# Mutating a minibinder against a RelE/ParE family toxin

The target is a type II toxin-antitoxin system RelE/ParE family toxin from Gammaproteobacteria.

Target sequence: MKNVKFYLRGHARTDIAKIRQYTIKEWGHNQWDKYKVALFKKLQSLANNPHMGANIEEVSSNAFRFPINNHVIYYAKREDTIVFVGV

Starting binder sequence: MTLKEYRKESEKAAENFLKELGTTDEDIIEMVKSIPFLVELNLPAPEDDDEVTSEEALNAVDELEEYMKSDDPIFQGAIEALKKAAEKADQ

In silico complex, binder last:
């Protein structure tokens, strides 16, 4: 099965950049590598199966959220892609 | 090259690729614009003033390509553009 394309919009990029900077400074590159792999596996899994998350009907029939650890991943379904808007 | 300079080169490469592609599809445009950021996540440099070598940048692009495993020609074209930018890091 082919992976669904996804991309990251503004707040999601900022959120991840902050996590990266903090993680590398506090625990080093190896810890960031572990977190990054886990995070991207989850993002790709949600892109491939968008209904794993809960629909946010008050926003749109195409808006979803998925809780993970201490965050909530927010994403939107498009025709051929998934847009991550918050982490 | 510093991380800040490499980021600018990568963003420029993605933008130039989009100009060559000539698409108005917003999803494709935003997907391609995300690639420099995704590559940066694979770099060992945490701060803007840290140095980025061509080897590190090429490894970061290769890691992204392996992770995404996409045969999409647009993605592959963007990857090629980013590899060219990565080769400039030592220049």

All structures, and every verdict on whether a mutation helps, harms or preserves binding, are computed rather than measured.

## Helix 2 and the target's Y7 and L8

With D to N at position 27, the binder's predicted association with the target seems to deteriorate sharply. In the starting design, D27 on helix 2 rests against target Y7 and hydrogen-bonds to target Y7 and T81. The candidate cannot be placed reliably on the target. Asparagine keeps the shape of aspartate but drops its charge, which suggests that the charge matters. The starting design remains the incumbent, the best design so far.

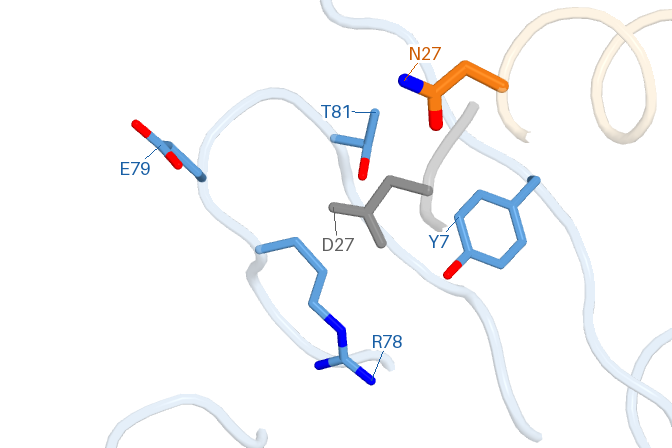
D to N at position 27, overlaid on the incumbent's pose, with the old side chain gray, the new one orange, and target Y7, R78, E79 and T81 blue. These views use one predicted model apiece and draw its polar contacts as dashes; the description keeps to bonds found in a majority of the models.

Consider F to L at position 37 together with L to V at position 38. Relative to the incumbent, predicted affinity is greatly lowered. On helix 2, F37 lies against target L8, R13 and I16, while L38 meets target F40. Both replacements are smaller and may underfill this largely nonpolar patch. No dependable complex emerges, and neither mutation can be blamed alone.

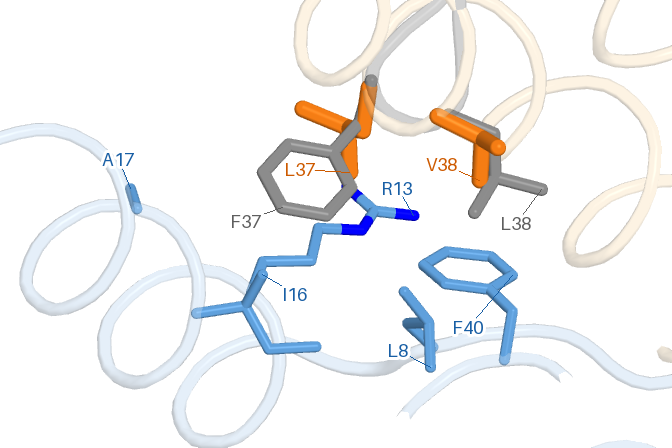
F to L at position 37 and L to V at position 38, overlaid on the incumbent's pose near target L8, R13, I16 and F40.

## Helix 3 and the loop after it

Y to N at position 67 is a large predicted loss for binding. The binder's Y67, on helix 3, leans on target F40 and hydrogen-bonds to the backbone of target F40 and K41. Asparagine probably lacks the reach and ring surface for these jobs, and the candidate's placement becomes uncertain.

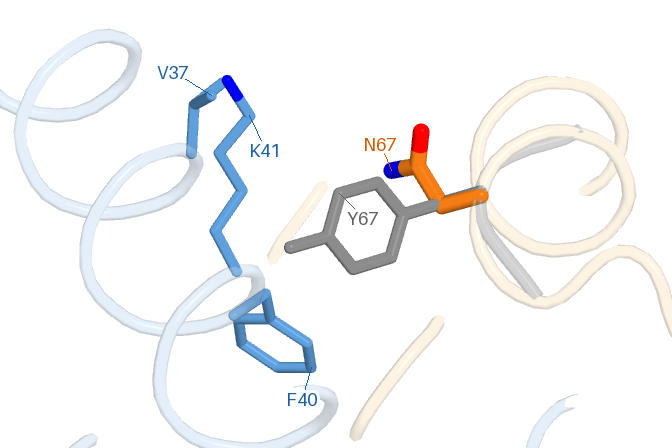
Y to N at position 67, overlaid on the incumbent's pose near target V37, F40 and K41.

Relative to the incumbent, S to L at position 70 makes the design a better predicted binder. The serine, in the loop after helix 3, has no lasting contact with the target, whereas leucine settles against target N3 and K5. Even polar residues offer carbon surface, and the larger, nonpolar side chain probably benefits from covering it. This candidate becomes the incumbent.

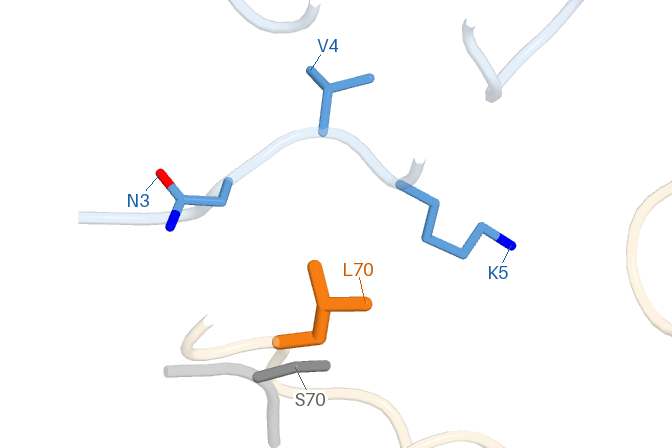
S to L at position 70, with target N3, V4 and K5.

## Around the target's arginines and lysines

As a result of D to I at position 27 and E to W at position 63, predicted affinity decreases. In the incumbent, D27 forms a salt bridge with target R78, and E63 on helix 3 forms one with target K36. Isoleucine touches target R78 and T81 but gives up the hydrogen bond to Y7, while tryptophan lies on target F40. The binder's Y67 also gains a hydrogen bond to the backbone of target K41. These additions apparently fail to repay the lost charge pairs, and the incumbent stays.

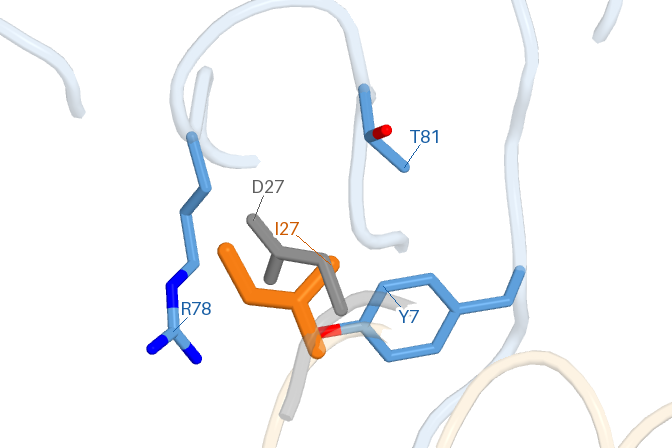
D to I at position 27, with target Y7, R78 and T81.

With N to F at position 42, the modelled association seems to deteriorate severely. N42, at the end of the binder's helix 2, touches target K36 and hydrogen-bonds to it. Phenylalanine yields no trustworthy bound arrangement, perhaps because its rigid ring is too large for the space.

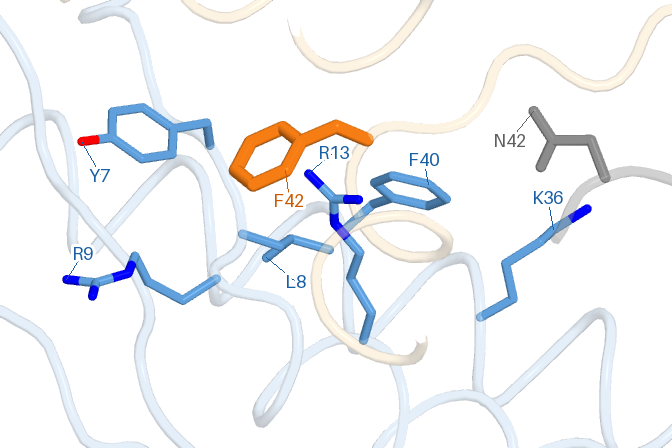
N to F at position 42, overlaid on the incumbent's pose, with target residues including K36 and F40.

Consider D to G at position 72. Relative to the incumbent, expected affinity is much lower. D72, in the loop after helix 3, makes a salt bridge with target K5, and the candidate has no clear binding geometry. Glycine both removes the charge and frees the backbone, so a looser loop could matter as much as the missing bridge.

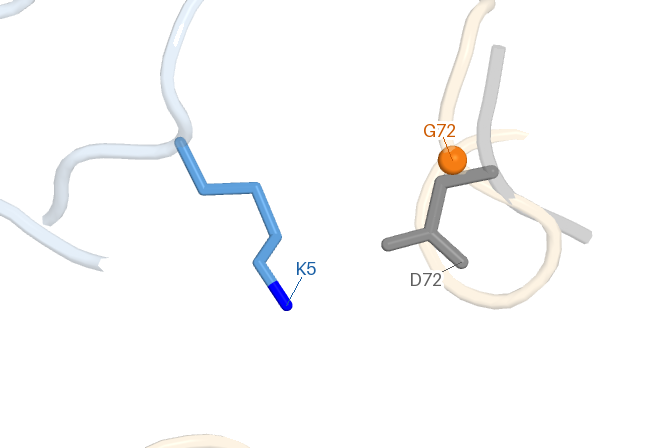
D to G at position 72, overlaid on the incumbent's pose beside target K5.

L to Q at position 43 is a heavy loss for computed binding. L43, in the loop after helix 2, hydrogen-bonds to target R20 through its backbone. Glutamine could do the same, so the contacts do not explain why the candidate lacks a reliable fit. The leucine may help shape the binder itself.

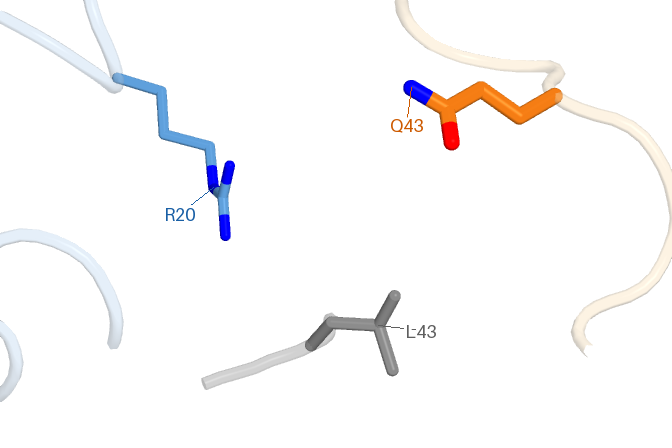
L to Q at position 43, overlaid on the incumbent's pose beside target R20.

## Along the length of helix 2

Relative to the incumbent, D to E at position 27 with E to A at position 40 makes a far poorer predicted binder. D27 engages target Y7 and R78, while the binder's E40 only grazes target R20. The candidate finds no convincing placement. Glutamate keeps the charge at position 27 but may carry it too far out, although the alanine could also be responsible.

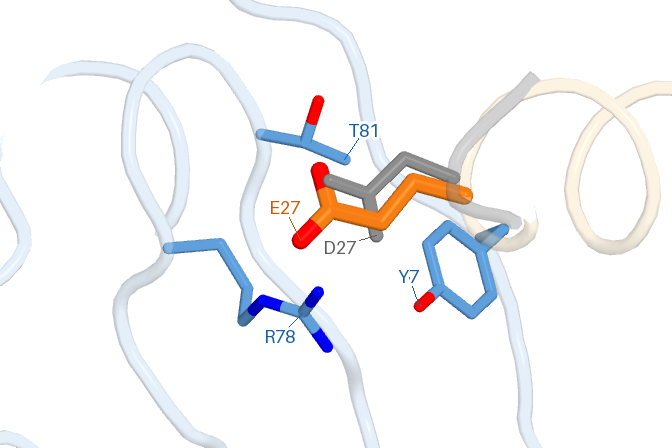
D to E at position 27, overlaid on the incumbent's pose near target Y7, R78 and T81.

As a result of E to Q at position 30, predicted affinity roughly holds. Both side chains reach from helix 2 to lie against target Y7, suggesting that this contact depends more on their shared length than on charge. The mutation is not carried forward.

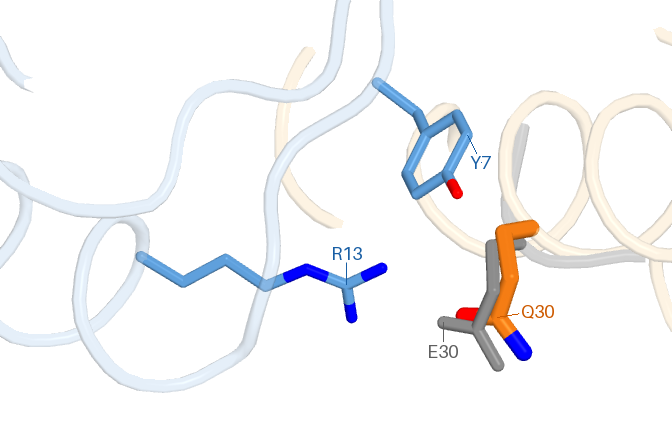
E to Q at position 30, with target Y7 and R13.

With N to I at position 42, the predicted association seems to improve greatly. Isoleucine gives up the hydrogen bond to target K36, but still rests on that residue and now reaches target F40. Given the result with phenylalanine, the site appears to suit a nonpolar side chain of moderate size.

Elsewhere, the binder's F37 leaves target I16, its P44 loses a backbone hydrogen bond to target H29, and its D72 loses the salt bridge to target K5. That bridge therefore looks dispensable here, and may not be the whole reason glycine fares badly at position 72. This candidate becomes the incumbent, carrying I42 and L70.

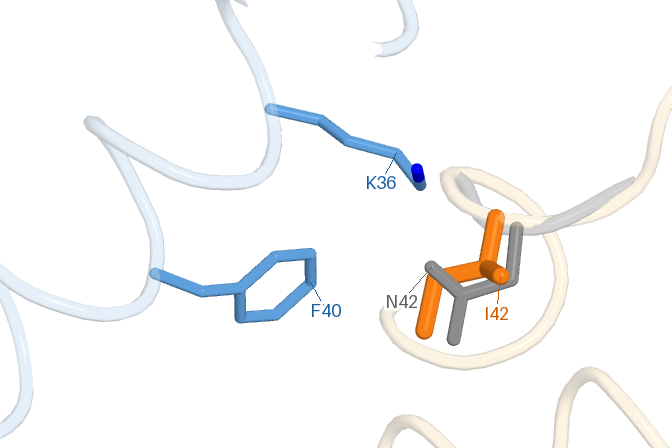
N to I at position 42, with target K36 and F40.

Consider E to D at position 30. Relative to the incumbent, computed affinity is sharply lowered. Aspartate still touches target Y7 and even adds a salt bridge with target R9, but the binder's D27 stops packing against target R78 and T81. Since glutamine is tolerated at position 30, the shorter side chain may be pulling this region out of alignment. A new salt bridge need not mean a net gain.

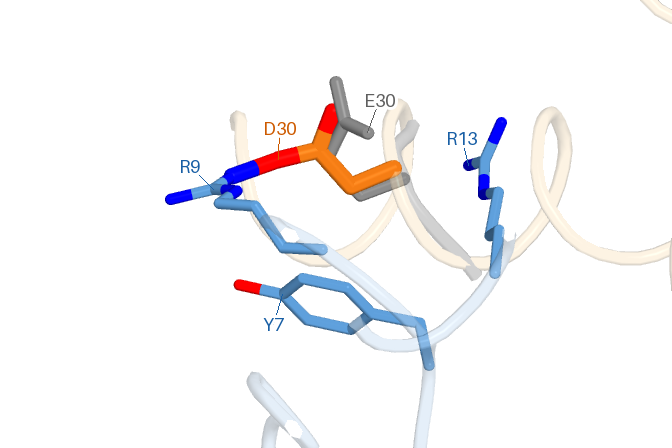
E to D at position 30, with target Y7, R9 and R13.

## The target's N-terminal segment and the helices nearby

F to W at position 37, combined with L to F at position 70, is a major predicted loss for binding. In the incumbent, F37 contacts target L8, R13 and A17, and L70 contacts target N3, V4 and K5. The candidate cannot be positioned with confidence. Both replacements add bulk, so crowding is plausible at either site.

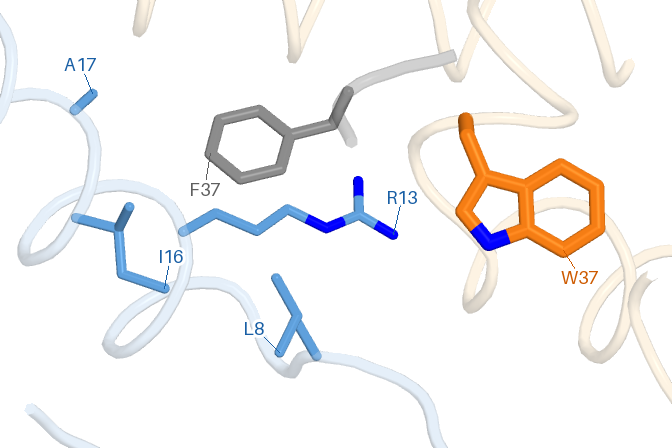
F to W at position 37, overlaid on the incumbent's pose near target L8, R13, I16 and A17.

Relative to the incumbent, D to V at position 27 with E to K at position 30 is expected to make a much poorer binder. Valine retains contact with target T81 but loses target Y7 and the salt bridge to R78. Lysine still lies on target Y7. Further along helix 2, S34 stops packing against target Y7, L41 loses a backbone hydrogen bond to target R20, and I42 parts from target K36. Together, the mutations make this stretch more positive, probably a poor match for target R9, R13 and R78.

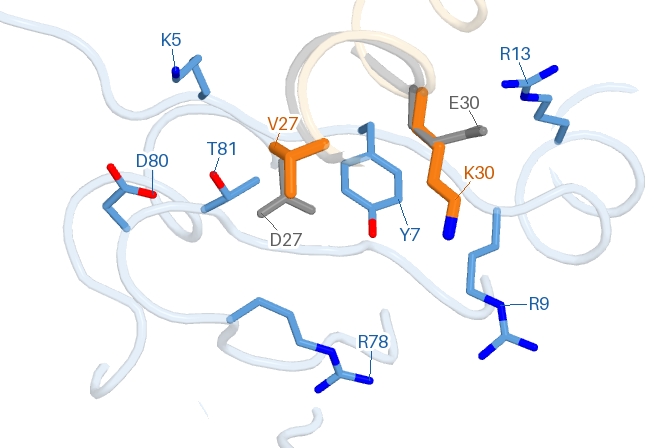
D to V at position 27 and E to K at position 30, with target Y7, R9, R13, R78 and T81.

As a result of Y to N at position 67, now in the design carrying I42 and L70, predicted affinity decreases steeply. Here Y67 rests on target V37 and F40 without its earlier hydrogen bonds, yet asparagine again leaves the complex poorly defined. This points to the ring's packing as the likely contribution.

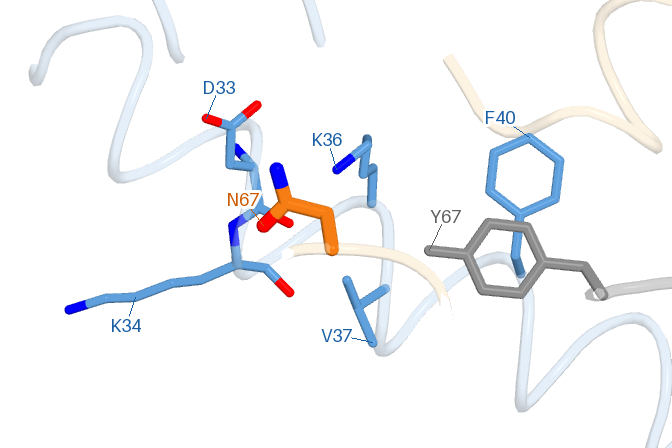
Y to N at position 67, overlaid on the incumbent's pose near target K36, V37 and F40.

With M to F at position 31 and P to S at position 46, the modelled association seems to improve. On helix 2, methionine touches target K5, whereas phenylalanine spans target K5 and Y7. In the following loop, proline rests on target I24, whereas serine only brushes target R20, I24 and H29.

The binder's A45 regains a backbone hydrogen bond to target R20, and D72 recovers its bridge to target K5. Its D27 loses contact with target T81 but also escapes the like charge of target D80. Broader aromatic packing and a readjusted loop may both help, though neither mutation is tested alone. Both are kept.

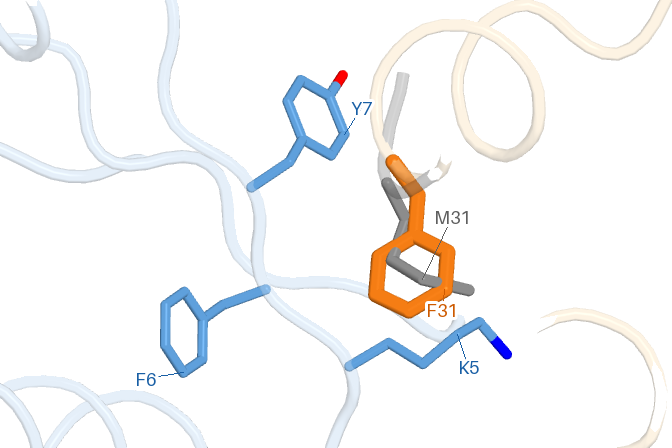
M to F at position 31, with target K5, F6 and Y7.

## The whole interface

The best design overall combines M to F at position 31, N to I at position 42, P to S at position 46 and S to L at position 70. It is predicted to bind far better than the starting design, and its interface is modelled with confidence.

Final binder sequence: MTLKEYRKESEKAAENFLKELGTTDEDIIEFVKSIPFLVELILPASEDDDEVTSEEALNAVDELEEYMKLDDPIFQGAIEALKKAAEKADQ

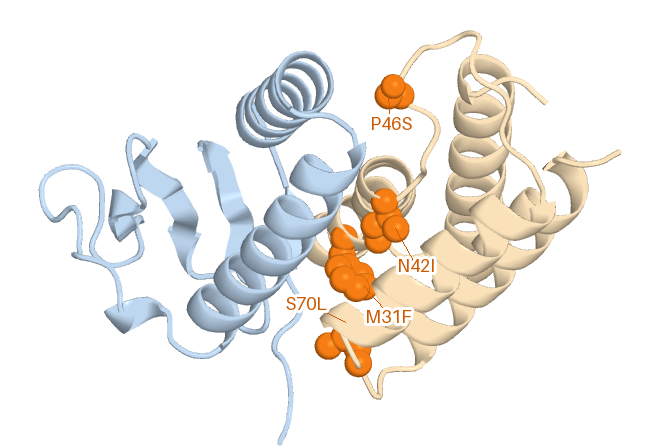
The final complex, with the target pale blue, the binder pale orange, and the side chains that differ from the start as orange spheres.

The predictions favor a nonpolar core in which binder F37, L38, L41, I42, L64 and Y67 cover target L8, I16, W32 and F40. Size appears to matter: position 42 prefers isoleucine to asparagine or phenylalanine, and position 67 prefers its aromatic ring to a short amide. Candidates that shrink or enlarge F37 fare badly, though each carries another mutation. Along the target's N3, K5 and Y7, the predictions favor leucine at binder position 70 and phenylalanine at 31, the latter only as tested with serine at 46.

Around that core, they favor aspartate at binder position 27, facing target Y7 and R78, and a side chain as long as glutamate or glutamine at 30. The best design also keeps S34 hydrogen-bonded to target L8 and R13, acids at 63 and 72 opposite target K36 and K5, and a loop backbone that engages target R20 and H29. The changes to avoid, by these predictions, are removing the charge at binder position 27, shortening 30, putting a bulky ring at 42, stripping the ring from 67, and introducing glutamine at 43 or glycine at 72.